Biochemist: The target is a putative bacterial restriction endonuclease, with this sequence: METVEETLSEYEIERKKPMPSLIHSIVQANLIFEIKLRYRTIYTVPSELNLALSDWDSVPDVCIYPKMEINVQQDVIAMTEPPLAVIEILSPTQSLQTLVDKAHKYFSLGVQSCWLVLPSLKNIYVFSDQENYEIYRESETLVDKKLNISFPLADVFK

The starting minibinder is: SEELIRQAEELVRSIRRQAAEDPNVRLTDDEVEELDYYVQAVQEGEIDPEILEELIDLFLKVNARR

Predicted starting complex, target first:
């Protein structure tokens, strides 16, 4: 495999995704902020959480779960319950095909929504299933009808 | 930009690979002409956000046939 000669970091091997760029990191933080600003009483929004859904390991950039309280006596290293939504941000070294394949897999395992975020276009594709999506651009308000989430994207890409 | 061109190039390669490897993936004549347009745009470095969005739409449509 050609990419084996390009030494993969321990991060990339363990998480099966590239290290986040500056832009990826900023957009990820902004998205989490906008969601939690409005929805932290009904949703829990972990980032970089290990998932183990039916023996498929993954680490989505952001997950959305029903609100849960921290219990230090029952910490979980890998979640076996599918999140309500997964958010994946395209990194410069990643193909869109990879993210679409992951989204299809998430839907097959019980995830209800998947957001594919394209920083280079400053837009977000909100998939409601494997085939149907809506596109929201920087000047617009994102709407996820399944989770009843809505917020403007103006500050997400800044 | 260089990033938009890189993404477009990857999408073109993905569409071509899917059509070659999956018997359920067939491009219509119009889609072949559309893809030829994007190939030329990549070669000339003339990819803007609107063109890339159109190419993504084609990619998603073709990918759904898998």
């Amino acid at each position: 495999m050609e990419t084996v000669e390009e030494t993969l970091s321990e991060y990339e091997i363990e998480r099966k995704k590239p290290m986040p760029s500056l832009i990826h990191s900023i957009v990820q933080a902004n998205l989490i902020f906008e969601i939690k600003l409005r929805y932290r009483t009904i949703y829990t929004v972990p980032s970089e959480l290990n998932l183990a859904l039916s023996d498929w390991d993954s680490v989505p950039d952001v997950c959305i779960y029903p609100k849960m309280e921290i219990n230090v006596q029952q910490d979980v290293i890998a979640m076996t319950e599918p999140p309500l939504a997964v958010i994946e941000i395209l990194s410069p070294t990643q193909s869109l095909q990879t993210l679409v394949d992951k989204a299809h897999k998430y839907f097959s395992l019980g995830v209800q929504s998947c957001w594919l975020v394209l920083p280079s276009l400053k837009n977000i594709y909100v998939f409601s299933d494997q085939e149907n999506y809506e596109i929201y651009r920087e000047s617009e308000t994102l709407v996820d009808k399944k989770l009843n989430i809505s917020f403007p994207l103006a500050d997400v890409f800044k | 930009s260089e990033e938009l061109i890189r993404q477009a190039e990857e999408l073109v390669r993905s569409i071509r690979r899917q059509a070659a490897e999956d018997p359920n993936v067939r491009l219509t004549d119009d889609e072949v002409e559309e893809l030829d347009y994007y190939v030329q745009a990549v070669q000339e470095g003339e990819i803007d956000p609107e063109i890339l969005e159109e190419l993504i739409d084609l990619f998603l449509k073709v990918n759904a046939r898998r």

Structural biologist: Every structure and every effect on binding here is a computed prediction, not a measurement.

Biochemist: In the first round, do the binder substitutions E53K and N63F sacrifice binding strength?

Structural biologist: Yes, predicted strength falls sharply, so the starting design remains the incumbent. In binder helix 3, Glu53 hydrogen-bonds to target Asn123 and forms a salt bridge with target Arg137. Lysine puts a positive charge beside that arginine, which probably repels it. Phe63 trades a hydrogen bond to target Gln97 for packing against the target's Gln97, Val100, Asp101 and His104, but its own effect can't be separated.

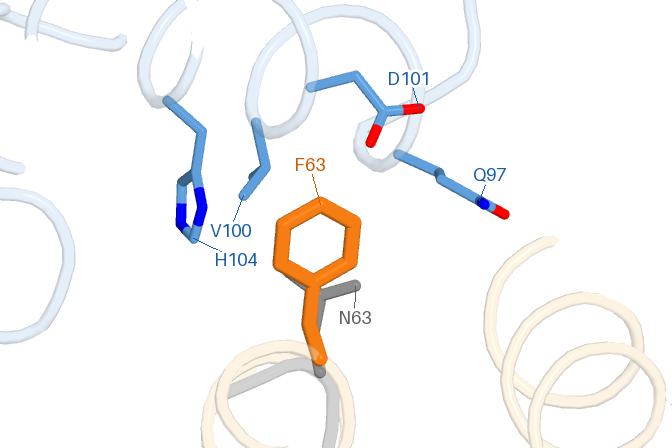
N63F beside target Gln97, Val100, Asp101 and His104, with the old side chain gray, the new one orange and target residues blue. Dashes in these pictures mark polar contacts in a single prediction; the text follows the consensus of the predictions, so the two can differ.

Biochemist: Does the A64K, R66F variant lose or gain affinity relative to the incumbent?

Structural biologist: It loses predicted affinity and is dropped. Lys64 in helix 3 makes fuller contact with target Glu131 than alanine does. However, the binder's loop residue Arg66 forms a salt bridge with target Asp101, whereas phenylalanine finds no lasting partner. Losing that charge pair is the likelier cost.

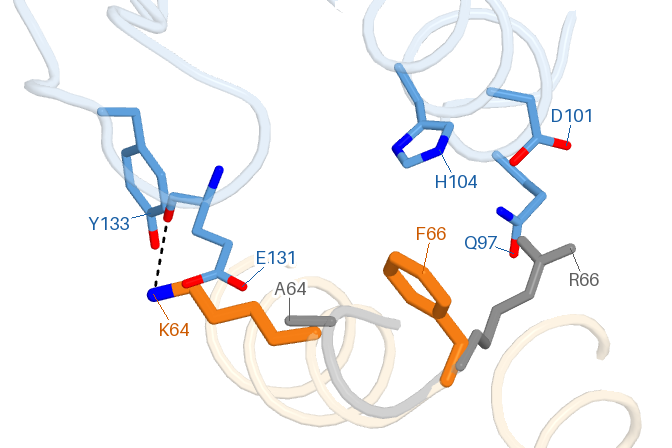
A64K and R66F, with target Asp101 and Glu131.

Biochemist: Are S14D and D36E likely to make the binder stickier?

Structural biologist: No, predicted binding is about unchanged, so the incumbent stays. Asp14 in helix 1 rests against target Gln97, which serine only grazes. Gln97 gains a hydrogen bond from binder Arg17 but loses those from binder Gln18 and Asn63, perhaps an even trade. Position 36, in helix 2, has no stable target contact either way.

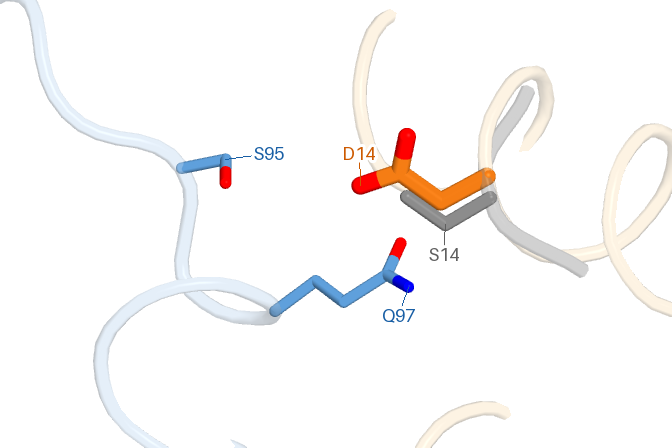
S14D near target Ser95 and Gln97.

Biochemist: Does the L4V, E53K variant retain less affinity than the incumbent?

Structural biologist: Yes, far less in the prediction. Val4 in helix 1 gives up leucine's faint contact with target Ser120 and Leu121. Lys53 lies against target Leu121, without glutamate's links to target Asn123 and Arg137. Both rounds with this charge reversal fare badly, which casts suspicion on it, though neither isolates it.

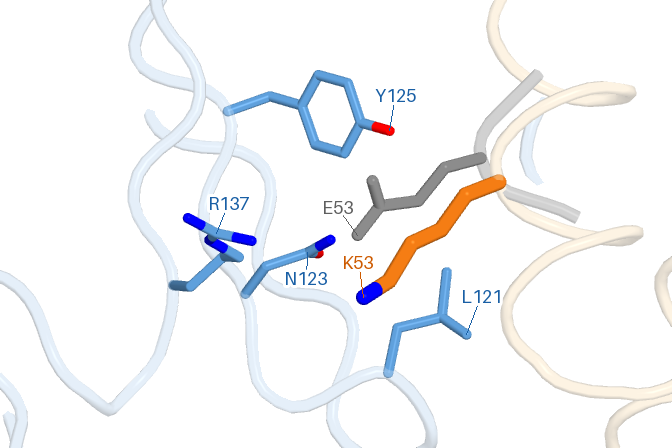
E53K among target Leu121, Asn123, Tyr125 and Arg137.

Biochemist: Are E10Y and L52V predicted to strengthen or weaken binding?

Structural biologist: They're predicted to weaken it greatly. Tyr10 in helix 1 stays against target Ser95 and adds a hydrogen bond to it, while Val52 in helix 3 still meets target Leu121. Binder Leu11 loses its packing against target Leu96. Looser hydrophobic packing may contribute, but the contacts don't fully explain so large a drop.

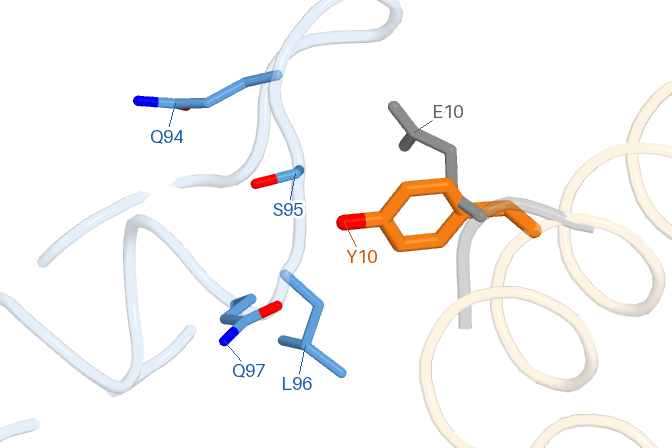
E10Y with target Gln94, Ser95, Leu96 and Gln97.

Biochemist: How do E3R and I56V look for binding?

Structural biologist: Poor; modelled binding deteriorates. Arg3 in helix 1 settles against target Pro92, which glutamate only skims. Val56 in helix 3 keeps isoleucine's contacts with target Leu96 and Tyr125 and adds target Leu118, but binder Glu53 loses its hydrogen bond to target Asn123. The shorter side chain may shift how the helix sits.

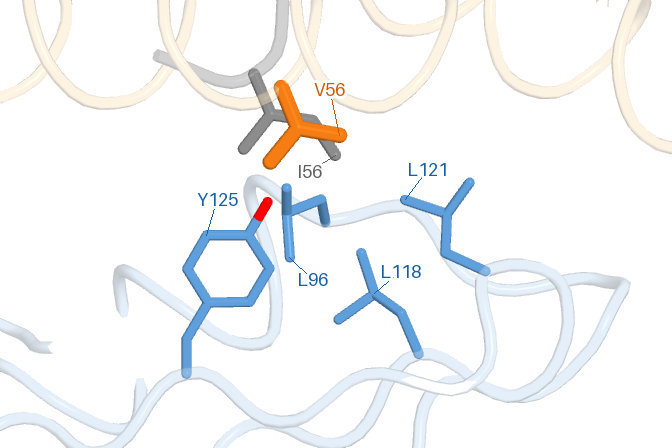
I56V among target Leu96, Leu118, Leu121 and Tyr125.

Biochemist: Do E53L and N63Y sacrifice binding strength?

Structural biologist: No, predicted strength is preserved, though the pair isn't carried forward. Leu53 exchanges the polar links to target Asn123 and Arg137 for contact with target Leu121. Tyr63 gives up asparagine's hydrogen bond to target Gln97, lies against target Val100 and Asp101, and hydrogen-bonds to the latter. These gains may offset the losses, so Glu53 appears replaceable in this combination.

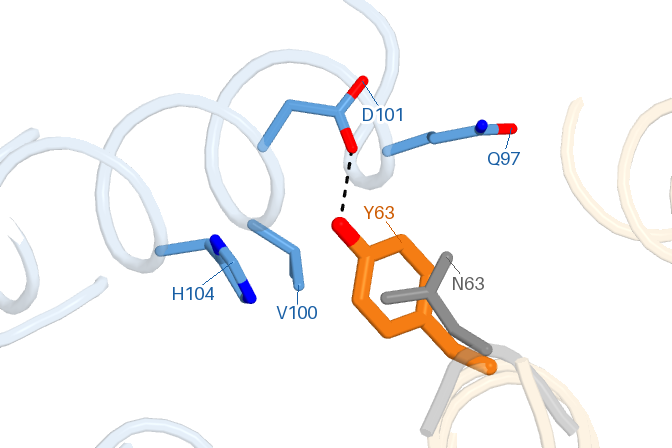
N63Y beside target Gln97, Val100, Asp101 and His104.

Biochemist: Could you tell me whether E53D with I56W loses or gains affinity?

Structural biologist: It loses a great deal of computed affinity. The shorter Asp53 keeps the salt bridge to target Arg137 but not the hydrogen bond to target Asn123. Trp56 reaches the target's Val100 as well as Leu96 and Tyr125, while binder Phe59 loses contact with Leu96. The bulky indole may be crowding its neighbor out.

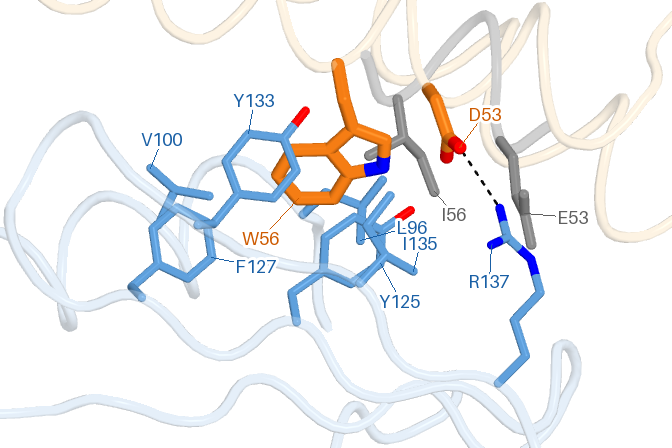
I56W and E53D, with target Leu96, Val100, Tyr125 and Arg137.

Biochemist: Is Q7N with E10V likely to make the binder stickier?

Structural biologist: No, it's expected to be less sticky. In helix 1, Gln7 hydrogen-bonds to target Ser120 and Glu10 lies against target Ser95. Asparagine and valine hardly reach those respective partners. Both replacements are shorter, so side-chain length plausibly matters here.

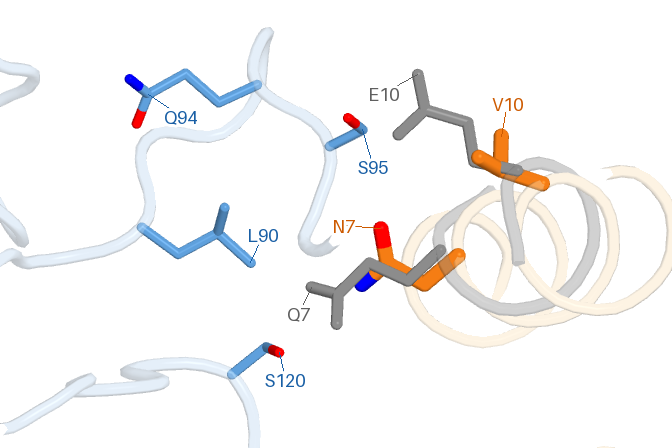
E10V and Q7N, with target Ser95 and Ser120.

Biochemist: Does the I56F, F59H variant retain less affinity than the incumbent?

Structural biologist: Yes, it's predicted to retain less. Phe56 adds target Val100 and Leu118 to isoleucine's contacts. His59, also in helix 3, hydrogen-bonds to target Gln97 but gives up phenylalanine's packing against it and target Leu96. Binder Gln7 switches from target Ser120 to the target backbone, and binder Glu53 lets go of target Asn123. Less hydrophobic cover for Leu96 may be part of the cost.

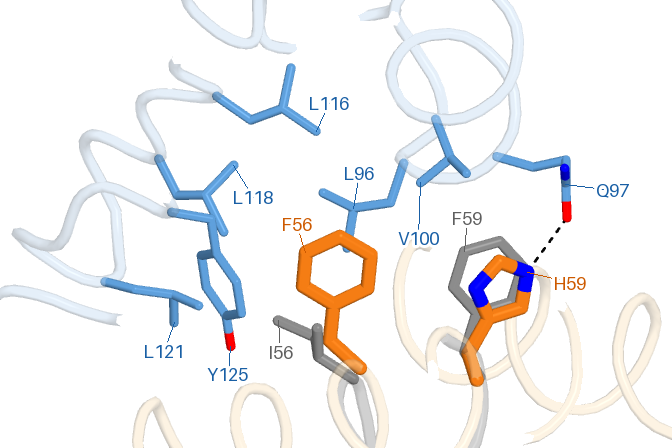
I56F and F59H, with target Leu96, Gln97, Val100, Leu118 and Tyr125.

Biochemist: Is the L11I, L60F variant predicted to strengthen or weaken binding?

Structural biologist: It's predicted to strengthen it, and becomes the incumbent. Leu60 in helix 3 contacts the target's aromatic strand residues Tyr125, Phe127 and Tyr133. Phenylalanine keeps those and extends to target Leu96, Val100 and Leu116. Binder Asn63 and Ala64 also settle against target Val100 and Glu131, respectively. Ile11 in helix 1 largely withdraws from Leu96, so I suspect the gain comes from the ring filling a hydrophobic pocket, although neither substitution is tested alone.

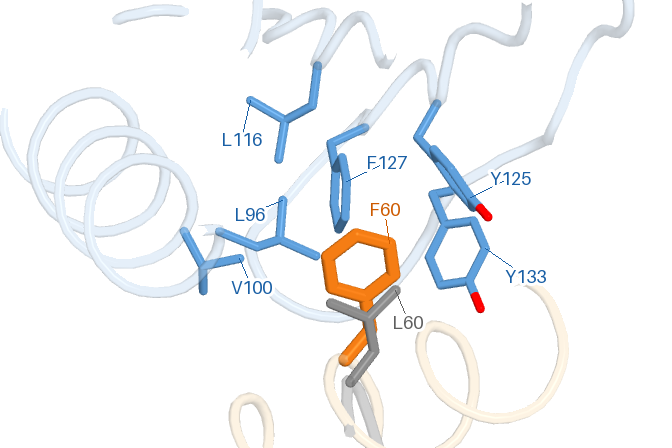
L60F among target Leu96, Val100, Leu116, Tyr125, Phe127 and Tyr133.

Biochemist: On that background, how do E53Y and R66Y look for binding?

Structural biologist: Very poor; predicted binding deteriorates steeply. Tyr53 leans on target Leu121 and Arg137, but lacks glutamate's salt bridge, its hydrogen bond to target Asn123 and its contact with target Ile135. Tyr66 merely brushes target Gln97 in place of pairing with target Asp101. Binder Glu50 picks up a salt bridge to Arg137, apparently too little compensation.

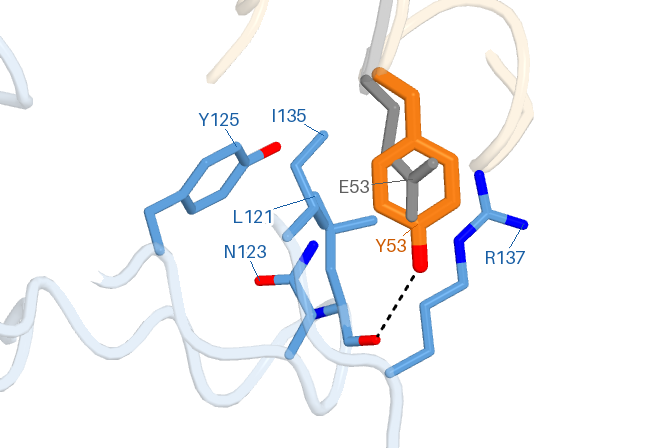
E53Y with target Leu121, Asn123, Ile135 and Arg137.

Biochemist: Do E3Q and Q18L sacrifice binding strength?

Structural biologist: No, predicted strength improves, and both helix 1 substitutions join the incumbent. Gln3 rests against target Ser120, which glutamate scarcely reaches. Leu18 gives up a hydrogen bond to target Gln97 and keeps only a glancing contact. Removing a charge may let position 3 sit closer, but the contacts don't settle which substitution helps.

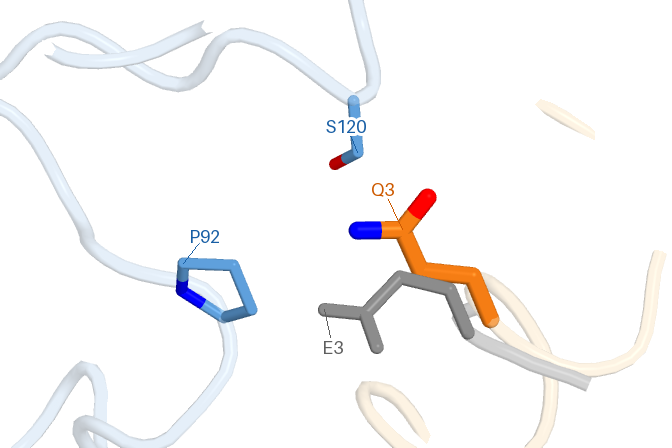
E3Q near target Pro92 and Ser120.

Biochemist: Does the L4I, E10S variant lose or gain affinity against this incumbent?

Structural biologist: It loses modelled affinity. Ile4, like leucine, only skims target Ser120 and Leu121, while the small Ser10 loses most of glutamate's contact with target Ser95. Farther away, binder Phe60, Asn63 and Ala64 lose touch with target Leu116, Val100 and Glu131, respectively. That suggests changes in helix 1 can unsettle helix 3.

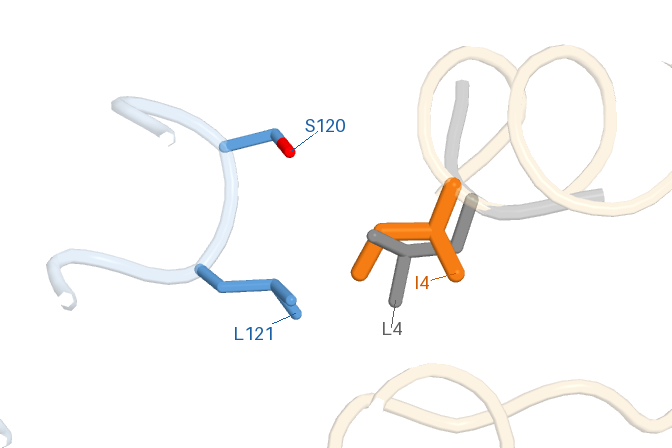
L4I near target Ser120 and Leu121.

Biochemist: Are Q7E and I56V likely to make the binder stickier?

Structural biologist: No, the prediction is less sticky. Glu7 preserves the hydrogen bond to target Ser120, and Val56 again adds target Leu118. But binder Gln3 and Pro49 come away from target Ser120 and Leu121, respectively. Binder Glu53 also loses its hydrogen bond to target Asn123, as it does whenever Ile56 is replaced, so isoleucine may help position it.

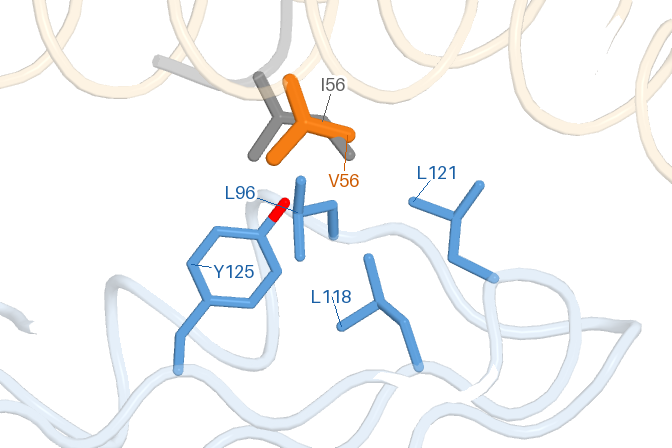
I56V with target Leu96, Leu118, Leu121 and Tyr125.

Biochemist: Does the R13A, L52Y variant retain less affinity than the incumbent?

Structural biologist: Yes, its predicted affinity is much lower. Neither arginine nor alanine at position 13 in helix 1 holds a contact with the target. Tyr52 meets target Leu121 as leucine does, yet binder Pro49 loses that partner and binder Gln3 leaves target Ser120. The larger ring may fit poorly, though that hardly explains the size of the loss.

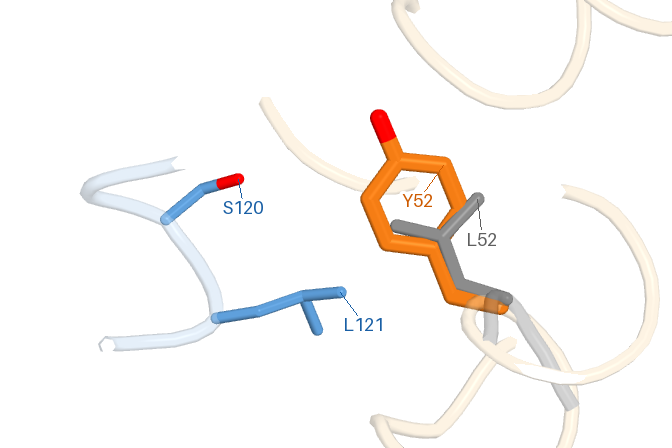
L52Y beside target Ser120 and Leu121.

Biochemist: Is L52Y paired with L4I predicted to strengthen or weaken binding?

Structural biologist: It's predicted to weaken it, so the incumbent stays. Ile4 remains at the fringe of target Ser120 and Leu121. Tyr52 keeps contact with Leu121, and binder Pro49 again loses it. The drop is smaller than with R13A, which suggests the accompanying substitution matters even when it makes little contact.

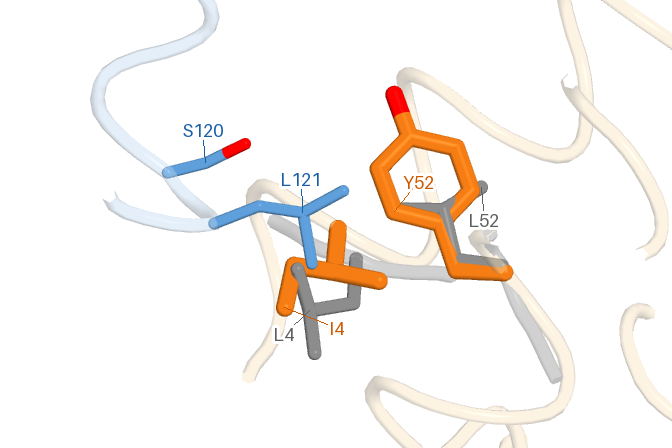
L52Y and L4I, with target Ser120 and Leu121.

Biochemist: Which design comes out best overall?

Structural biologist: The one carrying E3Q, L11I, Q18L and L60F. It's predicted to bind better than the start, and its interface is modelled with confidence. Its sequence is: SEQLIRQAEEIVRSIRRLAAEDPNVRLTDDEVEELDYYVQAVQEGEIDPEILEELIDLFFKVNARR

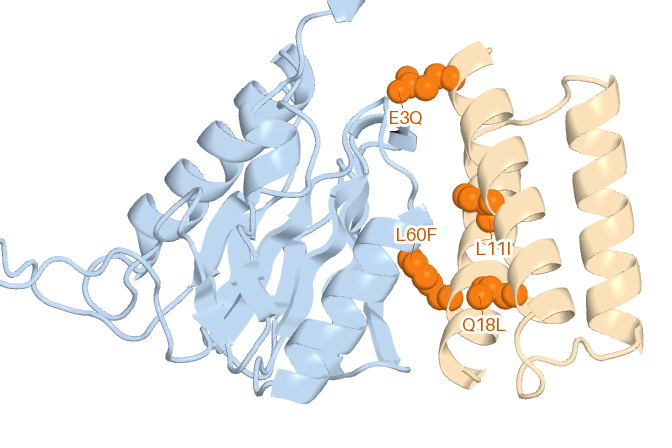
The whole final complex, with the target pale blue, the binder pale orange and side chains that differ from the start as orange spheres.

Biochemist: So what does this target want from a binder?

Structural biologist: Every round pairs substitutions, so preferences at single positions are inferences. The predictions favor a hydrophobic face on binder helix 3, covering the target's Leu96, Val100, Leu121 and aromatic strand residues. That means phenylalanine at binder positions 59 and 60, isoleucine at 56 and leucine at 52. Fit seems to matter more than added contact, since variants with smaller or aromatic residues at 52 or 56 all fare worse.

Around that face, they favor complementary polar groups: binder Glu53 with target Arg137 and Asn123, binder Arg66 with target Asp101, and hydrogen bonds from binder Asp57 and Asn63 to target Tyr133 and Gln97, respectively. Leu53 with Tyr63 is a roughly equal alternative on the starting binder.

On helix 1, they favor Gln3 and Gln7 against target Ser120 and Glu10 against target Ser95, alongside binder Ile11 and Leu18. They argue against lysine at 53, aromatic replacements for Arg66, and shortening the side chains at 7 and 10.